Q: A lone tyrosine sits on a strand of this binding site, among hydrophobic and acidic side chains. The target is a PqqD family protein from an Actinomycetes bacterium, and the design is a 63-residue minibinder.

The target sequence is MEYRLRQSDLSIERLDGEIIAIDFLSGKYGSFIGPSADVLWLVQLGVPRKNWVKLLEDSFVSLPGSEELESDVDAFLQSMADLGIIEPAGELDGMVDSLPADYVRGIWTPPVYAIEDDLVDLLVIDPIHDTSDDGWPQAAPQ

The starting binder is QNDYGYLTDEEYEERKSIAFLEVRRIRREYRASDDPEEKQELKREAAEVIREFGEVFKAYQAQ

Computed backbone of the complex, before any changes:
Amino acid sequence: MEYRLRQSDLSIERLDGEIIAIDFLSGKYGSFIGPSADVLWLVQLGVPRKNWVKLLEDSFVSLPGSEELESDVDAFLQSMADLGIIEPAGELDGMVDSLPADYVRGIWTPPVYAIEDDLVDLLVIDPIHDTSDDGWPQAAPQ
Amino acid sequence: QNDYGYLTDEEYEERKSIAFLEVRRIRREYRASDDPEEKQELKREAAEVIREFGEVFKAYQAQ
């Protein structure tokens, strides 16, 4: 199945082997480093999945067997779809020569990521409202 | 037009880059801190950065 980034209320940036994604719909943000950053980057650029293995093989010291690799990638993509960050797409035509050389790669490991929900309550706060009404901490202790 | 006027692609990308670098810095400091008051200040700072960038994001998307 092909995926694309959700088209609305999502902002994403790659910074030195890390992707930061800010989801204005859910009020969460995510940090993706290494293999997860590479997979999400391929989704971002719309590279067809049939072309991913070559790119990964050329960039990592080694990959697991094809069944394990597909399982790792599918599990990660399912997690991103469950979070609403990616959605099913039609045919894709993105092309890249190589993965970014912004970090040193070793042996492939299953993609991992960190989603922080520390900001979810902050994003629902109206700029006009005083946070003391709802018990949200002030800049200084009350 | 919105409160920001017309945002060129270059102006938008510059504002986005600044915001994302700030979020990354704040997140790293948050993870490194063991002071509950410092962690709460960092959460407020991140929320302000994200809220401010959210206004830019909405304005750019709407034009």

How should I read the results?

A: Every structure and outcome here is a computed prediction, untested by experiment. Substitutions are always in the binder, and each trial builds on, and is compared with, the best design so far.

Q: F20, on the binder's first helix, lies against target S11, I12, E13, I20 and I22. Is F20A predicted to bind less well?

A: Yes, predicted binding is far weaker, with no reliable placement on the target. Alanine probably leaves that broad patch uncovered.

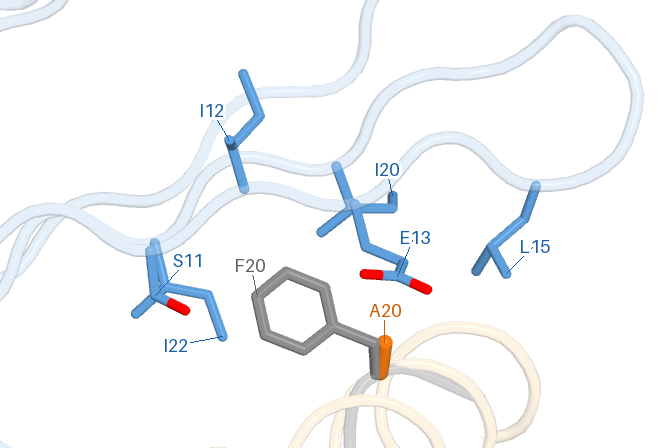
F20A near target I12, I20 and I22, with the old side chain gray, the new one orange and target residues blue. Each close-up shows one of several predicted models, with close polar atoms joined by dashes; only those that persist from model to model count as bonds in the text.

Q: R24, a turn along, touches target L15, hydrogen-bonds to its backbone and pairs with target D16. Does R24E leave binding intact?

A: No, predicted binding is badly impaired, and the complex becomes uncertain. Glutamate likely brings repulsion from target D16 and E18.

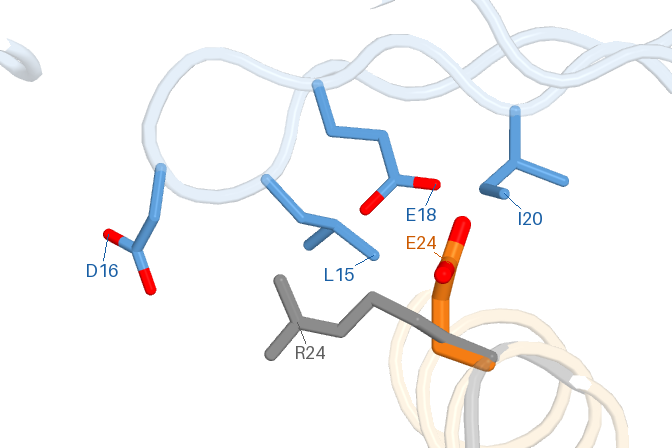
R24E beside target L15, D16 and E18.

Q: F20 covers the target's strands, while Q40, on the second helix, has no lasting contact. Which way would F20I/Q40E move binding?

A: Sharply downward in the prediction, with no dependable binding position. Branched isoleucine may be a poor replacement for a flat ring, though Q40E could contribute.

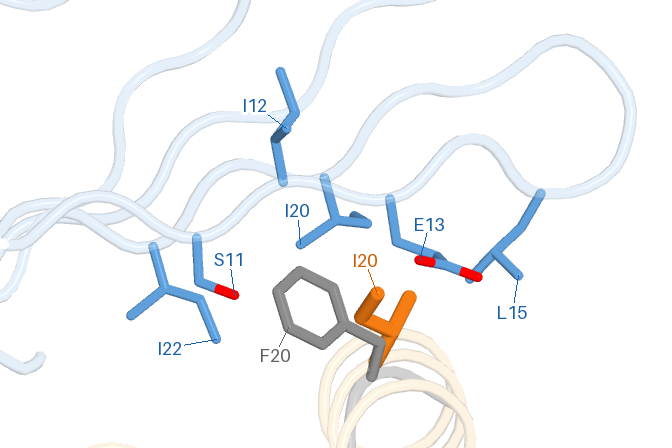
F20I facing target S11, I20 and I22.

Q: L21 rests against target L15. Would L21K be expected to bind less well?

A: No, better binding is expected, and L21K is kept. Lysine still touches L15, and binder R24 now reaches target I20. Positive charge may suit this acidic target, though no new salt bridge appears.

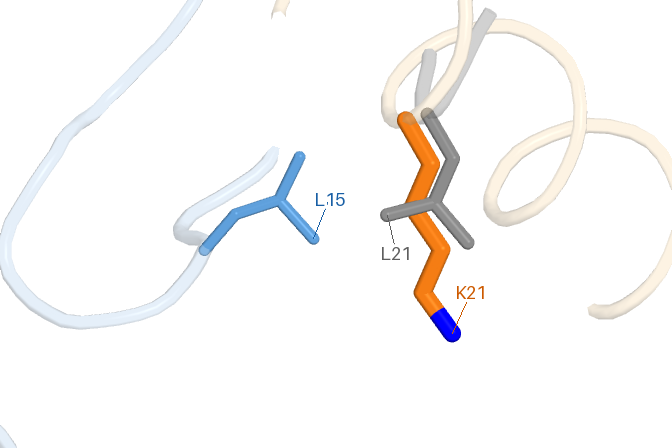
L21K next to target L15.

Q: R27 touches target S31 and forms a salt bridge with E116; F53 meets target F24. Does binding survive R27A/F53L?

A: It is predicted to suffer greatly, and the binder cannot be placed with confidence. Losing the charge pair, the aromatic contact or both could be responsible.

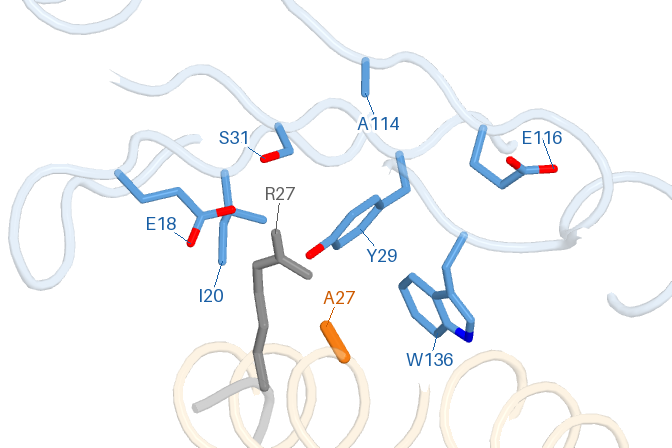
R27A near target Y29, S31 and E116.

Q: R31 also pairs with target E116, and A46 just grazes target L119. Where would R31K/A46I take binding?

A: Strongly upward in the prediction, so both are kept. I46 nestles against target Y29 and L119, while K31 holds no steady contact. Binder K43 gains a salt bridge to target D118, and R27 loses some packing against E116. Better hydrophobic filling is a plausible cause, but neither substitution is tried alone.

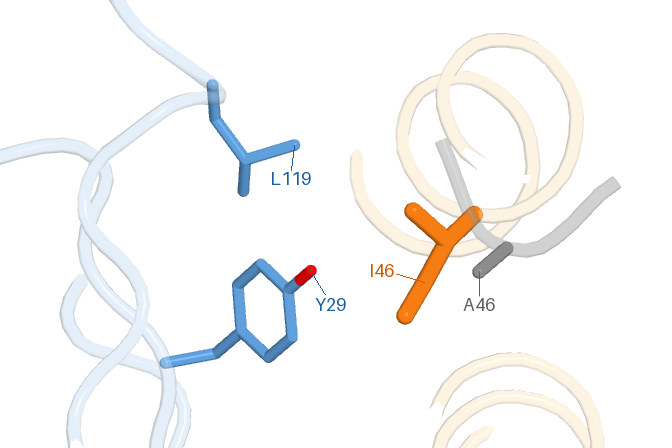
A46I beside target Y29 and L119.

Q: K43 lies against target D118 in that salt bridge, and A47 touches target L122. Is K43N/A47M expected to weaken binding?

A: Yes, much weaker binding is predicted. The binder shifts, N43 loses contact and M47 only brushes L122, although binder I50 gains target L123. The lost charge or crowding by methionine may explain it.

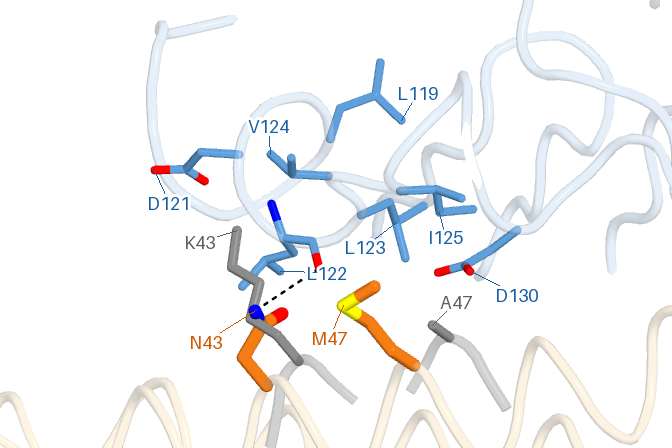
K43N/A47M near target L119, L122 and L123.

Q: R51 has no stable partner on the target. Does R51Q preserve binding?

A: Yes, predicted binding is essentially untouched. Glutamine skims target L122, L123 and V124, apparently too lightly to matter, and is not adopted here.

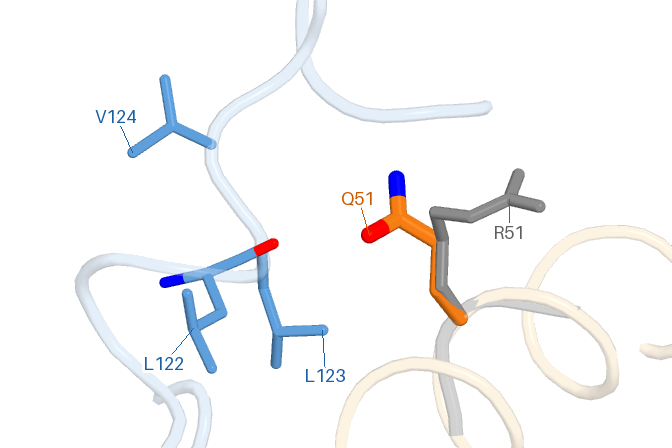
R51Q near target L122, L123 and V124.

Q: Back to F20, over target I20 and I22. In what direction, if any, would F20V move binding?

A: Far downward, by prediction, with no trustworthy arrangement. Together with the alanine and isoleucine variants, this suggests that a smaller hydrophobic group cannot match the ring's coverage.

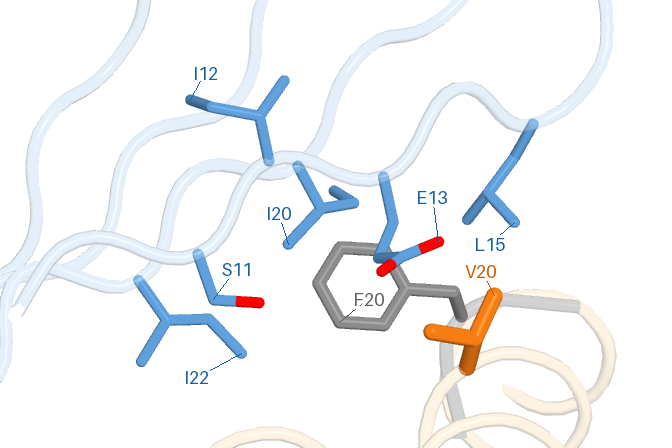
F20V facing target I12, I20 and I22.

Q: Q40 makes no persistent contact. Would one anticipate a loss from Q40M?

A: No, comparable binding is predicted, and Q40 stays. Methionine finds no partner either, presumably lying too far away. Binder R24 and R27 lose contact with target I20 and S31 respectively, at no evident cost.

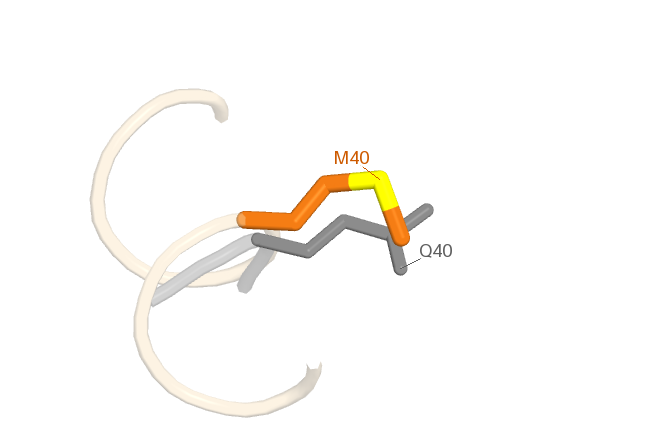
Q40M, with no target residue close enough to draw.

Q: Binder E13 sits near the target's own E13, R28 pairs with target E18, Q40 is free, and I50 touches target I22 and Y29. Does E13Y/R28H/Q40Y/I50H leave binding intact?

A: No, the predicted loss is large. Y13, H28 and Y40 make no lasting contacts. H50 trades I22 for target F24 and hydrogen-bonds to Y29. The missing salt bridge and a polar ring on a hydrophobic patch may outweigh any relief of repulsion.

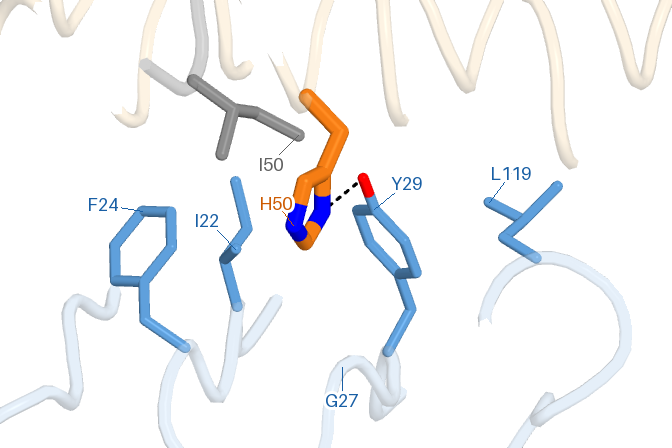
I50H among target I22, F24 and Y29.

Q: K21 touches target L15, F53 touches target F24, and E22 and R51 lack steady partners. Which way would K21P/E22D/R51Q/F53Y move binding?

A: Upward in the prediction, and all four are carried forward. P21 retains L15, D22 stays free and Q51 grazes target L123. Y53 lies against target S11, I22 and F24 and hydrogen-bonds to S11. Binder Y30 and K43 gain hydrogen bonds to target D118, as K43's salt bridge goes. Tyrosine's added hydroxyl is an appealing explanation, but its effect is not isolated.

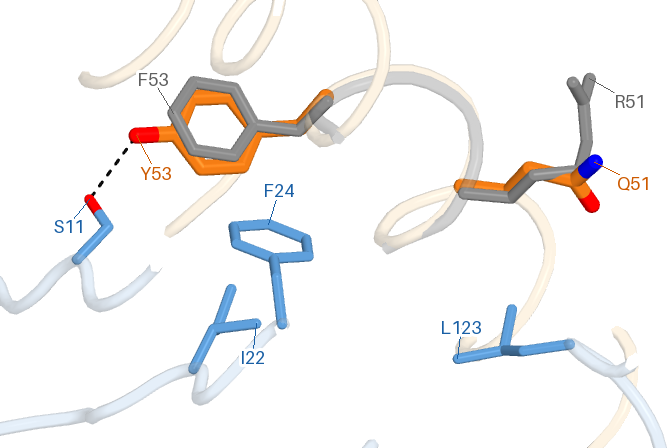
F53Y and R51Q with target S11, I22, F24 and L123.

Q: R24 now touches target L15 and I20 and pairs with E18. R27 meets target Y29, S31 and E116, R44 brushes target L122, and A47 contacts target L119 and L122. Would R24N/R27P/R44M/A47L be expected to bind less well?

A: Yes, far less well, with no credible complex predicted. Two bridging arginines disappear, proline may disrupt the first helix and leucine may crowd the target. Their shares cannot be separated.

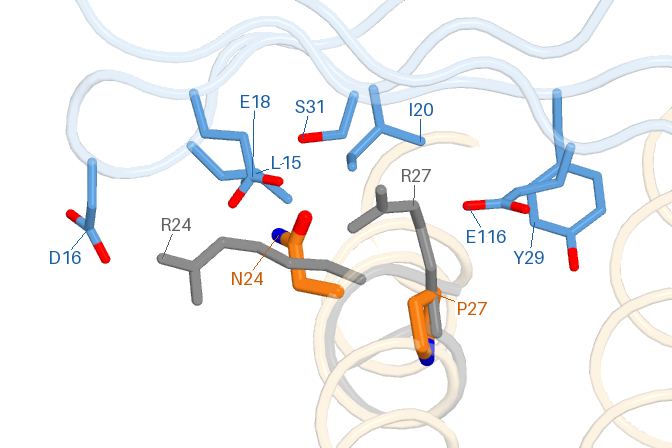
R27P and R24N near target E18, Y29 and E116.

Q: Y6, in a loop, has no regular contact, while F57 covers target D9, L10, S11 and F24. Does binding hold with Y6F/F57S?

A: No, it is predicted to fall steeply. Neither new residue engages the target, and binder Y53 loses target I22. Serine is probably too small to replace the ring, although Y6F is not tested separately.

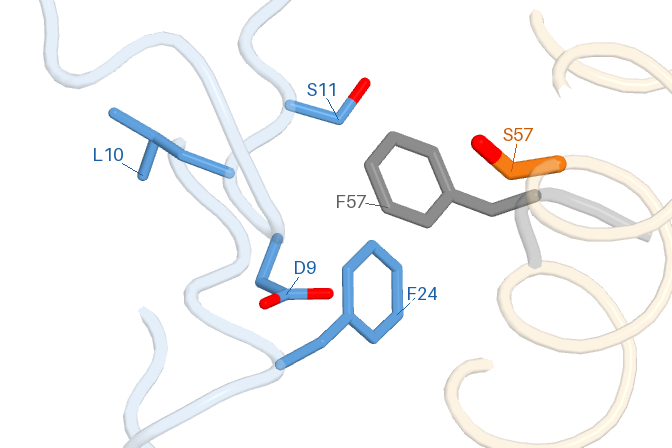
F57S near target D9, L10, S11 and F24.

Q: In the best design so far, K31 forms a salt bridge with target E116. Where would K31Y move binding?

A: It stays put in the prediction, and K31 remains. Tyrosine leans on E116 and hydrogen-bonds to it, perhaps compensating for the lost charge. Elsewhere, hydrogen bonds to target S31 and Y29 replace those to D118.

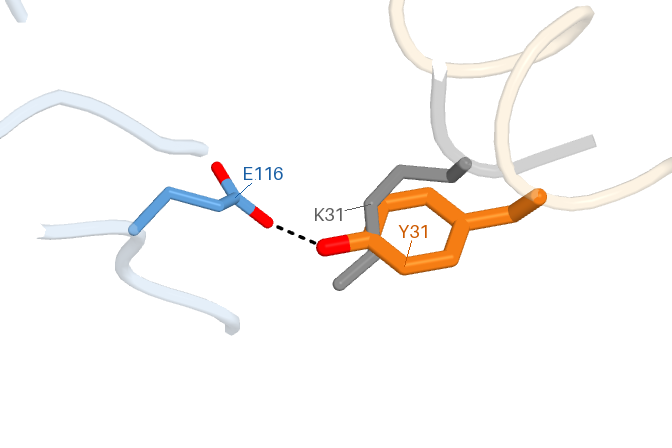
K31Y beside target E116.

Q: G5, in a loop, has no steady partner; R24 lies along target L15, E18 and I20. Would G5F/R24M be expected to bind less well?

A: Yes, weaker binding is predicted. F5 makes no lasting contact. M24 keeps the packing but cannot form the E18 salt bridge, and binder K31 loses its bridge to target E116. Charge therefore seems to matter at position 24, though G5F may contribute.

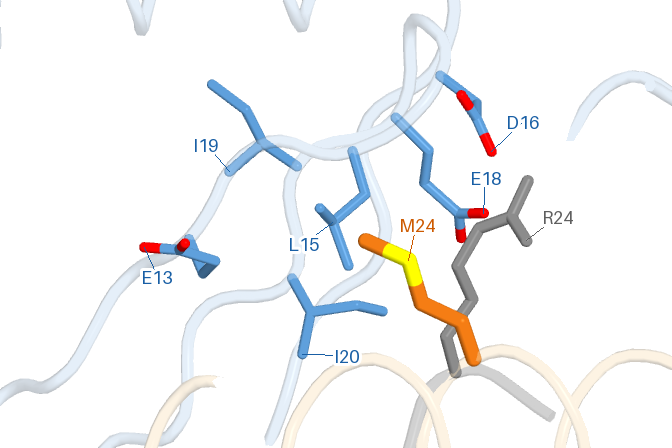
R24M near target L15, E18 and I20.

Q: A62, near the end of the second helix, makes no sustained contact. Does A62Y leave binding intact?

A: No, predicted binding drops greatly, and the binder sits differently. Y62 has no steady partner either, so the contacts do not explain the loss.

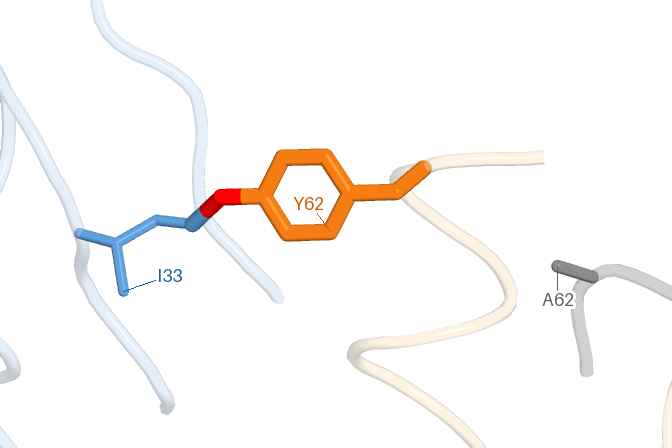
A62Y with target I33.

Q: Which design comes out best overall?

A: The one carrying L21P/E22D/R31K/A46I/R51Q/F53Y, predicted to bind far better than the start, with a confidently modelled interface.

Its sequence is QNDYGYLTDEEYEERKSIAFPDVRRIRREYKASDDPEEKQELKREIAEVIQEYGEVFKAYQAQ

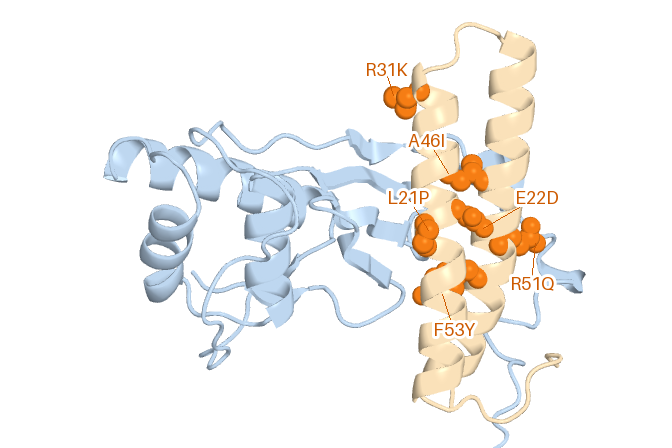
The final complex, with the target pale blue, the binder pale orange and side chains that differ from the start as orange spheres.

Q: What does this target want from a binder?

A: The predictions favor a hydrophobic center flanked by positive charges. On the first helix, they favor the F20 ring over target I20 and I22, and R24 reaching target E18. Binder K16, R27 and R28 pair with target E13, E116 and E18 respectively, while position 31 accepts lysine or tyrosine.

On the second helix, the favored design has hydrophobic I46 and I50 around target Y29, small A47 against target L119 and L122, K43 at target D118, and aromatic Y53 and F57 by target S11 and F24. Evidence for these comes from combined substitutions, so each role is less certain.

The predictions argue against shrinking F20, making position 24 acidic or placing tyrosine at 62. More tentatively, they disfavor removing the bridging arginines, enlarging A47 or trimming F57.